The surface this binder covers is mostly helical: a hydrophobic stretch edged by charged side chains, an acidic loop and short pieces of strand. It belongs to a leucine-binding protein domain-containing protein from Alphaproteobacteria.

The target sequence, which may be a single domain of that protein, is: MTGWYWARNEDTRAFSQRFFKLHGAMPTEPQAAVYSGVLHYLKSVAAADTDATDAVLDKMRATPVDDFYAKGAKIREDGKLVHDFYLVQVKDPSEVKAAWEYYNIVKTVPGEEAFSPLAESECPLVKK

The starting design, a 75-residue minibinder with four helices, is: SFFFFFFRAFPSSVNRSTARRLASFKPALESGDSEIADKLFSAAYDFGDRADDDGDDLDALARFFRRFVRAVLRR

Predicted complex (target, then binder):
Amino acid sequence: MTGWYWARNEDTRAFSQRFFKLHGAMPTEPQAAVYSGVLHYLKSVAAADTDATDAVLDKMRATPVDDFYAKGAKIREDGKLVHDFYLVQVKDPSEVKAAWEYYNIVKTVPGEEAFSPLAESECPLVKK
Amino acid sequence: SFFFFFFRAFPSSVNRSTARRLASFKPALESGDSEIADKLFSAAYDFGDRADDDGDDLDALARFFRRFVRAVLRR
Repeated sequence: MTGWYWARNEDTRAFSQRFFKLHGAMPTEPQAAVYSGVLHYLKSVAAADTDATDAVLDKMRATPVDDFYAKGAKIREDGKLVHDFYLVQVKDPSEVKAAWEYYNIVKTVPGEEAFSPLAESECPLVKK
Repeated sequence: SFFFFFFRAFPSSVNRSTARRLASFKPALESGDSEIADKLFSAAYDFGDRADDDGDDLDALARFFRRFVRAVLRR
């Protein structure tokens, strides 16, 4: 089960093709995630009209992430981005029509099911 | 999974000019077809290439974020 597959939809493909032009490989999950994270930060600076750390972080937590990486995903009190995950299956060789397109998505697991409950978090930022 | 609270590692200047300059890069990053977007793609590539399971390395994420934001503000 994975949170990222470069070919999942049109938005992830468009992002990944731009990455591929520069580096000759499709982006991994951490690479896609840091791009989304910086974008969300800049959106939050714009919305808060300040670069004050706590104000920007509050805005980031209050504003859903809505981009190529995740749609309407919220940052939880423990700092995790709660987004959908995907059960993937390796394609039969006869199904592979292009390089890097090696998986079929078999099932989507909603984010509320894919992440451990917040009440079980050991993160010190979670108010009990 | 990726933790966003690591952006707390960036010390703010509390400067409206700086905030507005940072915000001005948003459209260029959203389009993905710009010099700033190419810089972020390259930084992201270098980040993922150096780290094992990058999603859980708090110090690496903080250093990545701080370096990138400082680089764009120098422009």

All structures here are predictions, and every verdict on binding is computed from them rather than measured. Each design makes replacements in the incumbent, the best binder so far. Because replacements come in groups, any one residue's part in an outcome is an inference.

What happens when Ala44 to Glu is paired with Leu61 to Gln? Computed binding goes down sharply, and the model finds no reliable bound arrangement. In the starting design, Ala44 in helix 3 rests against target Gln31, while Leu61 in helix 4 only grazes target Val34. A long, charged side chain may not fit where alanine sat, and glutamine may disturb the binder's own packing.

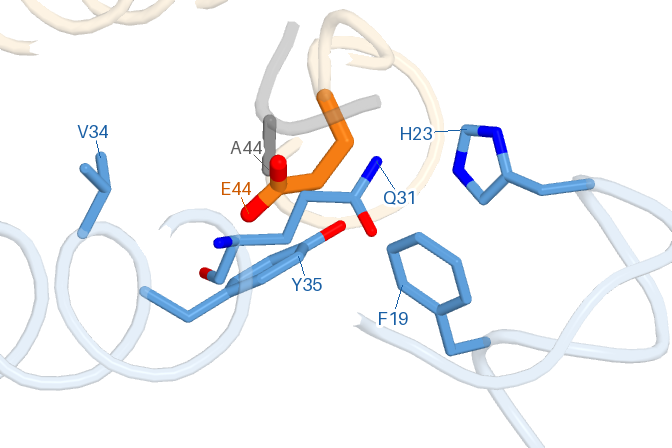
Ala44 to Glu near target Gln31, Val34 and Tyr35, with the old side chain gray, the new one orange and target residues blue. Only one of the repeated predictions is pictured each time, with dashes for its possible hydrogen bonds; the text follows the consensus of the predictions, so the two can differ.

How does the binder fare with Arg20 to Gly and Leu40 to Lys? It is far less likely to bind, by the model, and cannot be placed with confidence. Arg20 in helix 2 had formed a salt bridge with target Asp49, and Leu40 in helix 3 had lain against target Tyr35 and Val38. Losing an ion pair and bringing a charge into a hydrophobic patch could both be costly.

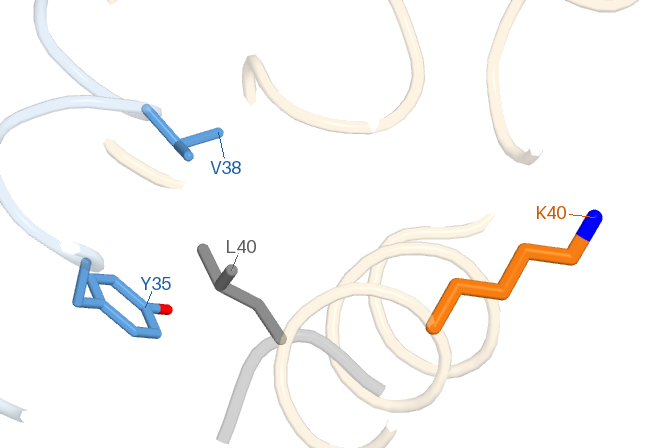
Leu40 to Lys, overlaid on the earlier pose, beside target Tyr35 and Val38.

What about Leu40 to Tyr with Tyr45 to Val? The pair is predicted to be strongly deleterious, leaving no dependable complex. The incumbent's Tyr45, in helix 3, touches target Phe19 and His23 and has a backbone hydrogen bond with target Gln31. Valine probably lacks that reach, while tyrosine may crowd the space at position 40.

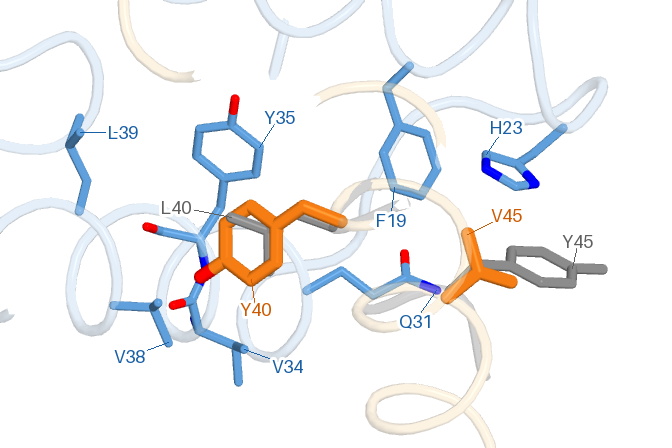
Leu40 to Tyr and Tyr45 to Val among target Phe19, His23, Gln31, Tyr35 and Val38.

Do Leu40 to Ile and Phe47 to Met change the picture? The modelled interaction gets much weaker, again without a trustworthy placement. Both replacements stay hydrophobic, but isoleucine branches nearer the backbone than leucine, and methionine removes the helix 3 ring that met target Val34. Shape seems to matter here as well as hydrophobicity.

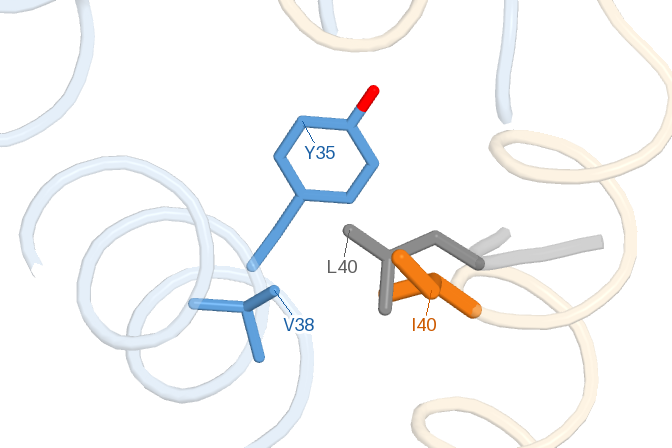
Leu40 to Ile next to target Tyr35 and Val38.

What follows from Ala19 to Ile and Phe41 to Tyr? Computed binding goes up, and this design becomes the incumbent. In helix 2, Ile19 stays against target Asp51 and trades target Thr50 for Val45, a plausible hydrophobic partner. In helix 3, Tyr41 keeps the ring's contacts with target Phe15, Arg18, Phe19, Leu22 and Tyr35. Its backbone hydrogen bond with target His23 disappears, but binder Ser42 now bonds to that histidine.

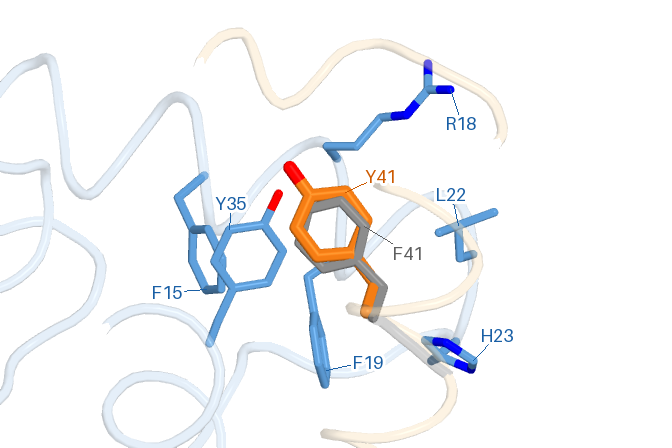
Phe41 to Tyr amid target Phe15, Arg18, Phe19, Leu22, His23 and Tyr35.

How do Phe4 to Tyr and Phe68 to Tyr compare with the new incumbent? They are predicted to diminish binding. In helix 1, Tyr4 retains contact with target Leu57, Arg61, Ile75 and Gly79 and adds a hydrogen bond to that arginine. In helix 4, however, Tyr68 nearly loses target Val38. The new bond may not repay the cost of placing hydroxyls in largely nonpolar surroundings.

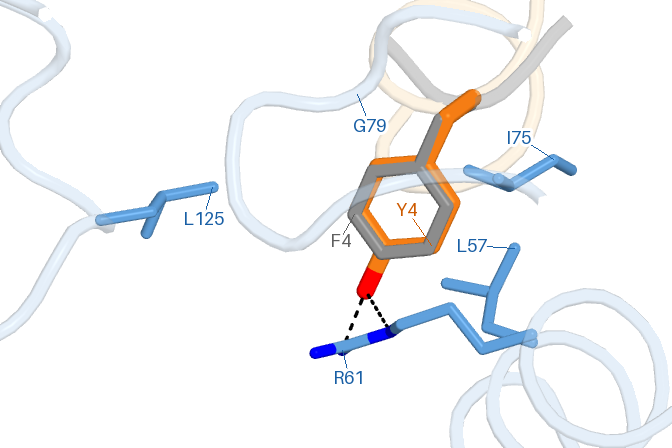
Phe4 to Tyr with target Leu57, Arg61, Ile75 and Gly79.

What is the effect of Phe3 to Trp, Phe5 to Ile, Gly32 to Leu and Phe47 to Tyr? Computed binding drops steeply. In helix 1, position 3 moves from target Ala33 to Gly37, and position 5 gives up target Asp78, Gly79, Cys123 and Leu125. Loop residue Leu32 finds no lasting partner, while Tyr47 still meets target Pro30 and Val34. The bond from binder Ser42 to target His23 also goes, so several losses may contribute.

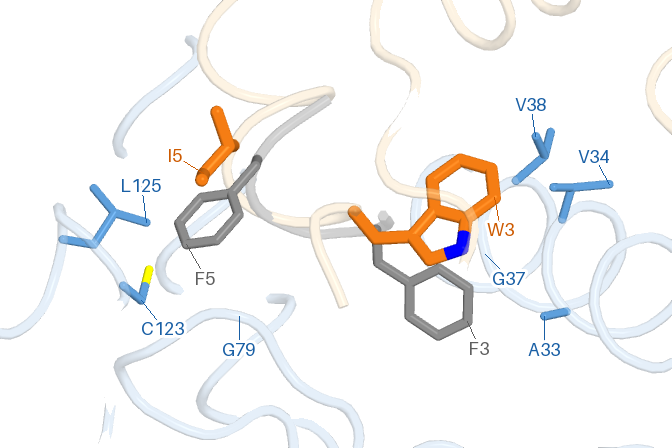
Phe3 to Trp and Phe5 to Ile near target Ala33, Gly37, Gly79, Cys123 and Leu125.

Where do Ala44 to Gln and Asp49 to Gln lead? The modelled interaction becomes far weaker, with no credible bound structure. Binder Asp49, in helix 3, had only brushed target Gln31, whereas Ala44 sat against it. As with glutamate earlier, crowding at position 44 is a reasonable suspicion, this time without an added charge.

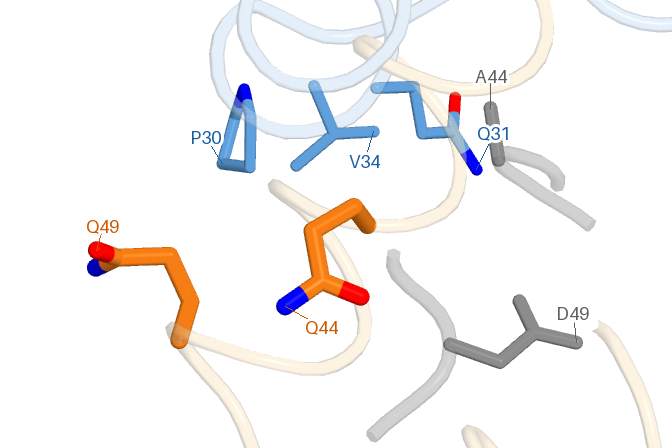
Ala44 to Gln and Asp49 to Gln, overlaid on the earlier pose, by target Pro30, Gln31 and Val34.

What if two reversions, Ile19 to Ala and Tyr41 to Phe, join Ala44 to Ile and Asp57 to Phe? The combination is predicted to diminish binding greatly. The reverted residues resume their original contacts, and binder Ser42 loses target His23. Ile44 reaches target Phe19, Val34 and Tyr35 as well as Gln31, and Phe57 in helix 4 picks up target Pro30. Extra contacts need not mean a better fit, and bulk at position 44 may again be unwelcome.

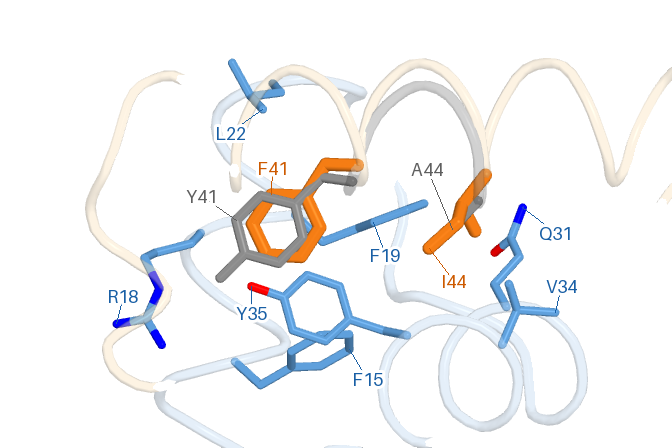
Tyr41 to Phe and Ala44 to Ile facing target Phe15, Phe19, Gln31, Val34 and Tyr35.

How does the model respond to Phe7 to Val and Leu29 to Tyr? Computed binding goes down a long way. Phe7 in helix 1 had spanned target Gly37, Tyr41 and Met60, but the shorter valine reaches only target Leu57. In helix 2, Tyr29 touches target Leu42 but lacks the backbone hydrogen bond that Leu29 had with target Tyr35. Either loss could loosen the interface.

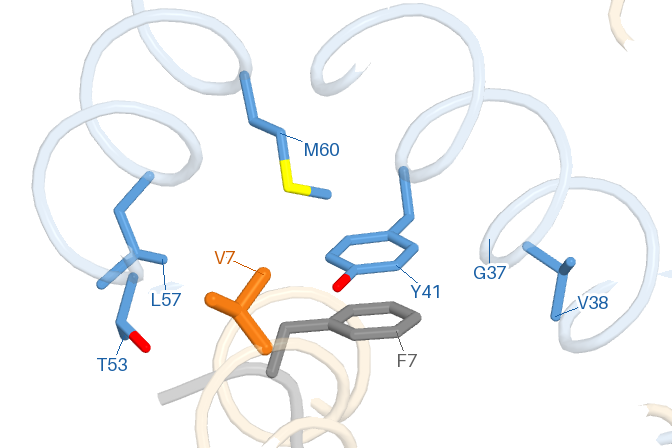
Phe7 to Val beside target Gly37, Tyr41, Leu57 and Met60.

What do Phe3 to Arg and Ile19 to Thr bring? This design is less likely to bind, by the model. Arg3 loses the ring's contact with target Ala33. Thr19 leaves target Val45 for Asp49 and Thr50 and hydrogen-bonds to the backbone of target Asp51. The polar gain apparently does not offset the lost hydrophobic packing.

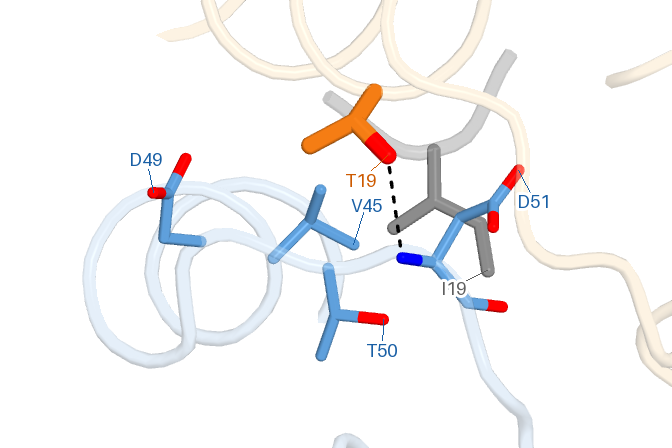
Ile19 to Thr, with the old binder overlaid on the new pose, near target Val45, Asp49, Thr50 and Asp51.

What comes of Leu22 to Tyr together with Tyr45 to Asn? They are predicted to be highly deleterious, and the binder's position becomes uncertain. The incumbent's Leu22, in helix 2, leans on target Leu42, where tyrosine may be too bulky. Asparagine, like valine before it, removes the ring that covered target Phe19 and His23.

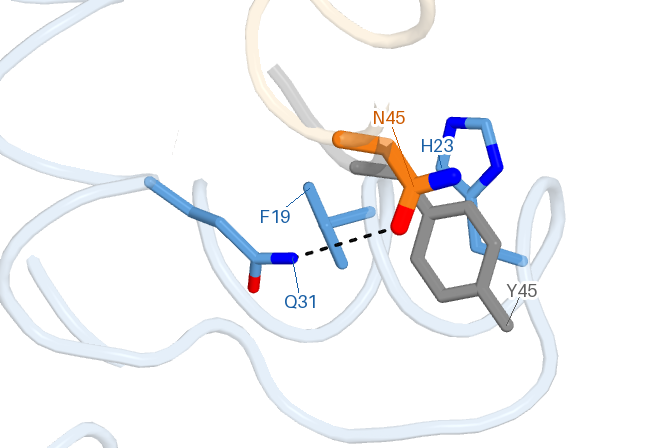
Tyr45 to Asn with target Phe19, His23 and Gln31.

How does a design carrying Phe2 to Gln, Arg20 to Trp, Leu29 to Lys and Glu30 to Ser perform? It is much less likely to bind, by the model, which settles on no convincing complex. Phe2 had no consistent target contact, but Arg20 paired with target Asp49 and Asp51, Glu30 paired with target Lys43, and Leu29 bonded to target Tyr35. Stripping helix 2 of these salt bridges is one plausible cause.

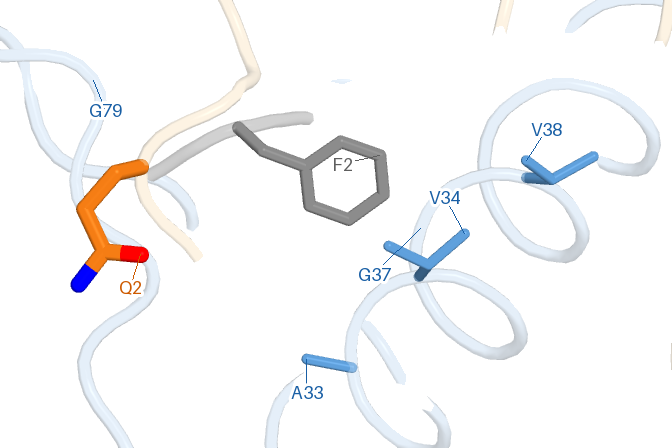
Phe2 to Gln near target Ala33, Val34, Gly37 and Val38.

What results from Arg16 to Pro and Lys26 to Leu? The modelled interaction gets stronger, and both replacements pass into the incumbent. Pro16 keeps contact with target Asp51 from the start of helix 2, where proline is often tolerated. Lys26 had lain against target Lys43, a like charge. Leucine keeps that contact and adds target Leu42, probably exchanging repulsion for hydrophobic packing, although binder Phe68 loses target Val38.

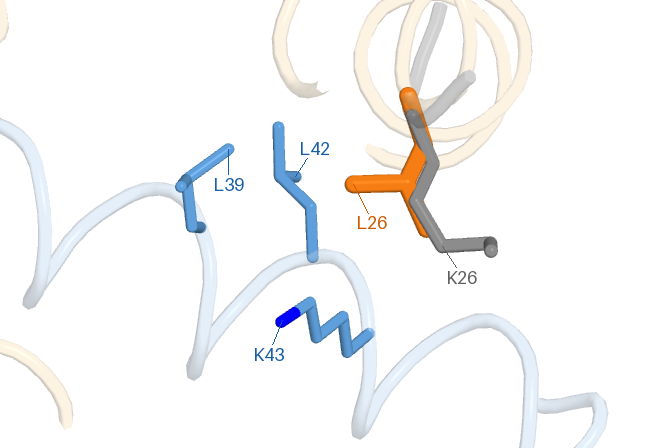
Lys26 to Leu alongside target Leu39, Leu42 and Lys43.

Which way do Arg8 to Gly, Leu29 to Ile, Phe47 to Leu and Phe64 to Gln move the prediction? Computed binding falls heavily. Gly8 in helix 1 keeps only a faint touch on target Leu57, Leu47 loses target Pro30, and Gln64 in helix 4 abandons target Val34 and Val38. Ile29 preserves the bond with target Tyr35 and adds target Leu39, so thinner hydrophobic cover elsewhere seems the likelier explanation.

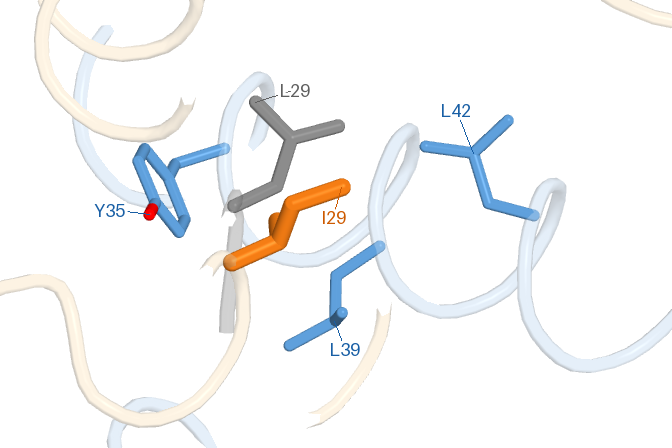
Leu29 to Ile by target Tyr35, Leu39 and Leu42.

What about Arg8 to Asn, Pro16 to Ser, Leu22 to Thr and Leu29 to Gly? Together they are predicted to diminish binding severely. Ser16 gains a hydrogen bond to target Asp51, but Thr22 loses target Leu42 and Gly29 loses target Tyr35. Asn8 drifts from target Leu57 toward Cys123 and Leu125, suggesting that helix 1 shifts. Threonine and glycine may also make helix 2 less stable.

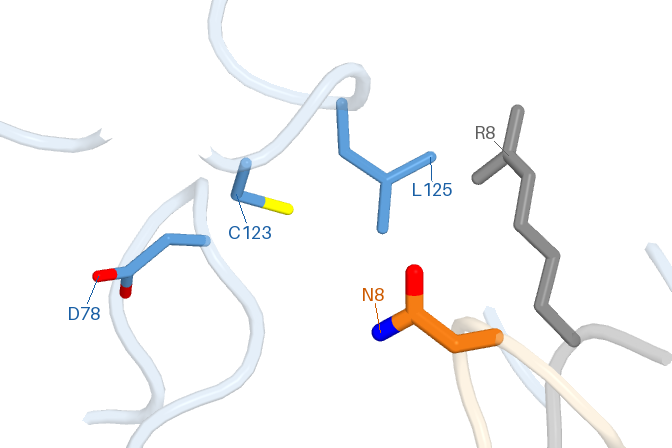
Arg8 to Asn, with the old binder overlaid on the new pose, near target Asp78, Cys123 and Leu125.

How do Phe4 to Ile, Ala23 to Pro, Asp33 to Gly and Phe65 to Ala fare? The modelled interaction gets weaker. Ile4 keeps most of the ring's partners but loses target Met60. Pro23 loses target Val45 and may distort helix 2, Gly33 in the loop forfeits a salt bridge with target Arg18, and Ala65 in helix 4 no longer reaches target Val38.

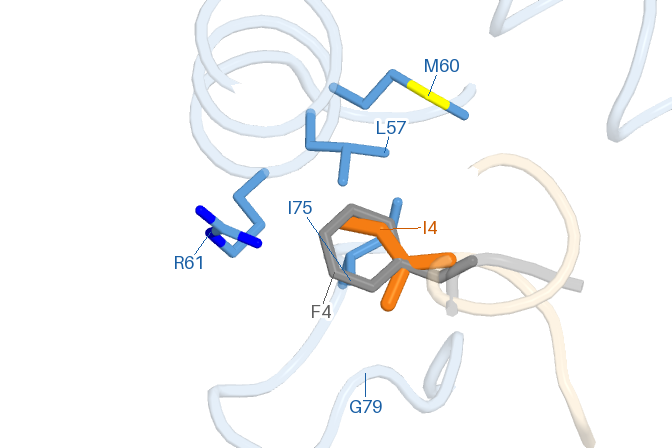
Phe4 to Ile among target Leu57, Met60, Arg61, Ile75 and Gly79.

What happens with Phe5 to Leu, Phe10 to Leu, Pro11 to Lys and Asp49 to Arg? They are predicted to boost binding and are carried forward. Leu10 nestles against target Tyr41 and Leu57, whereas Phe10 had no stable partner. Pro11 had touched target Tyr41; lysine instead meets target Leu57 and forms a salt bridge with target Asp54. Position 5 loses its contacts, and Arg49, like the aspartate, only skims target Gln31. Helix 1 appears to reseat, perhaps helped by losing proline: binder Phe4 leaves target Leu57, Arg61 and Ile75, while binder Ser1 bonds to the backbone of target Asp78.

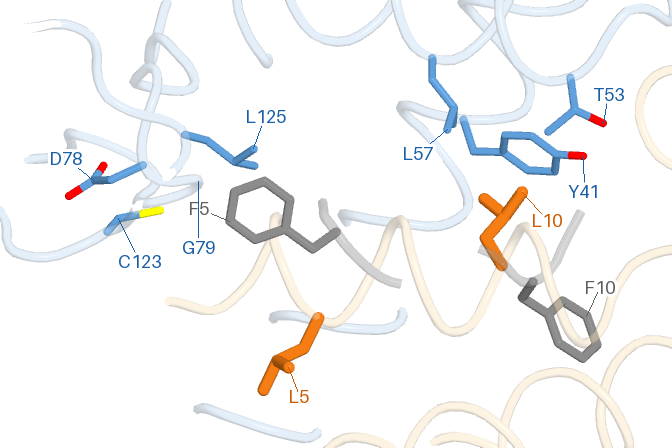
Phe5 to Leu and Phe10 to Leu with target Tyr41, Leu57, Asp78, Gly79 and Leu125.

This design is the best overall, with computed binding far above the start. It carries Phe5 to Leu, Phe10 to Leu, Pro11 to Lys, Arg16 to Pro, Ala19 to Ile, Lys26 to Leu, Phe41 to Tyr and Asp49 to Arg.

Its sequence is: SFFFLFFRALKSSVNPSTIRRLASFLPALESGDSEIADKLYSAAYDFGRRADDDGDDLDALARFFRRFVRAVLRR

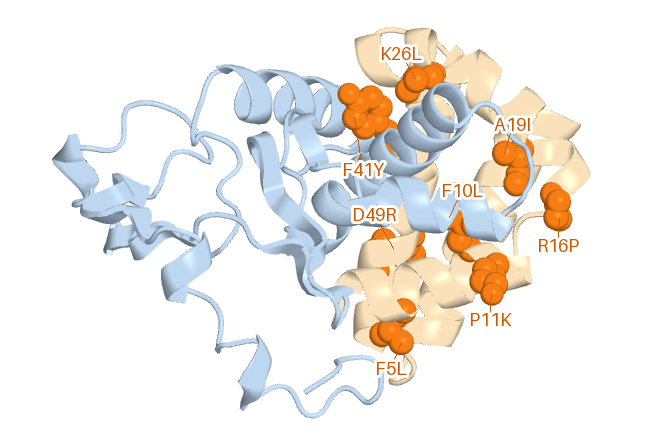
The whole final complex, with the target pale blue, the binder pale orange and side chains that differ from the start as orange spheres.

The predictions favor a binder that covers the target's hydrophobic helices with closely fitting side chains. In helix 3, that means aromatic rings at 41 and 45 around target Phe19, leucine at 40 against target Tyr35 and Val38, a small alanine at 44, and phenylalanine at 47, which shares target Val34 with binder Phe64. In helix 2, they favor aliphatic residues at 19 and 26, facing target Val45 and Leu42, and keeping Leu29. In helix 1, Phe3 covers target Ile75 and Leu81, while Phe7 and Leu10 gather around target Leu57.

Around the rim, the predictions favor complementary charges: binder Lys11 with target Asp54, binder Arg20 with target Asp49, binder Glu30 with target Lys43, and binder Asp33 and Asp38 with target Arg18. Although no replacement is tested alone, they argue against enlarging Ala44, altering Leu40 or Leu29, removing the rings at 7, 45, 47 or 64, placing a positive charge against target Lys43, and trading hydrophobic packing for an isolated hydrogen bond.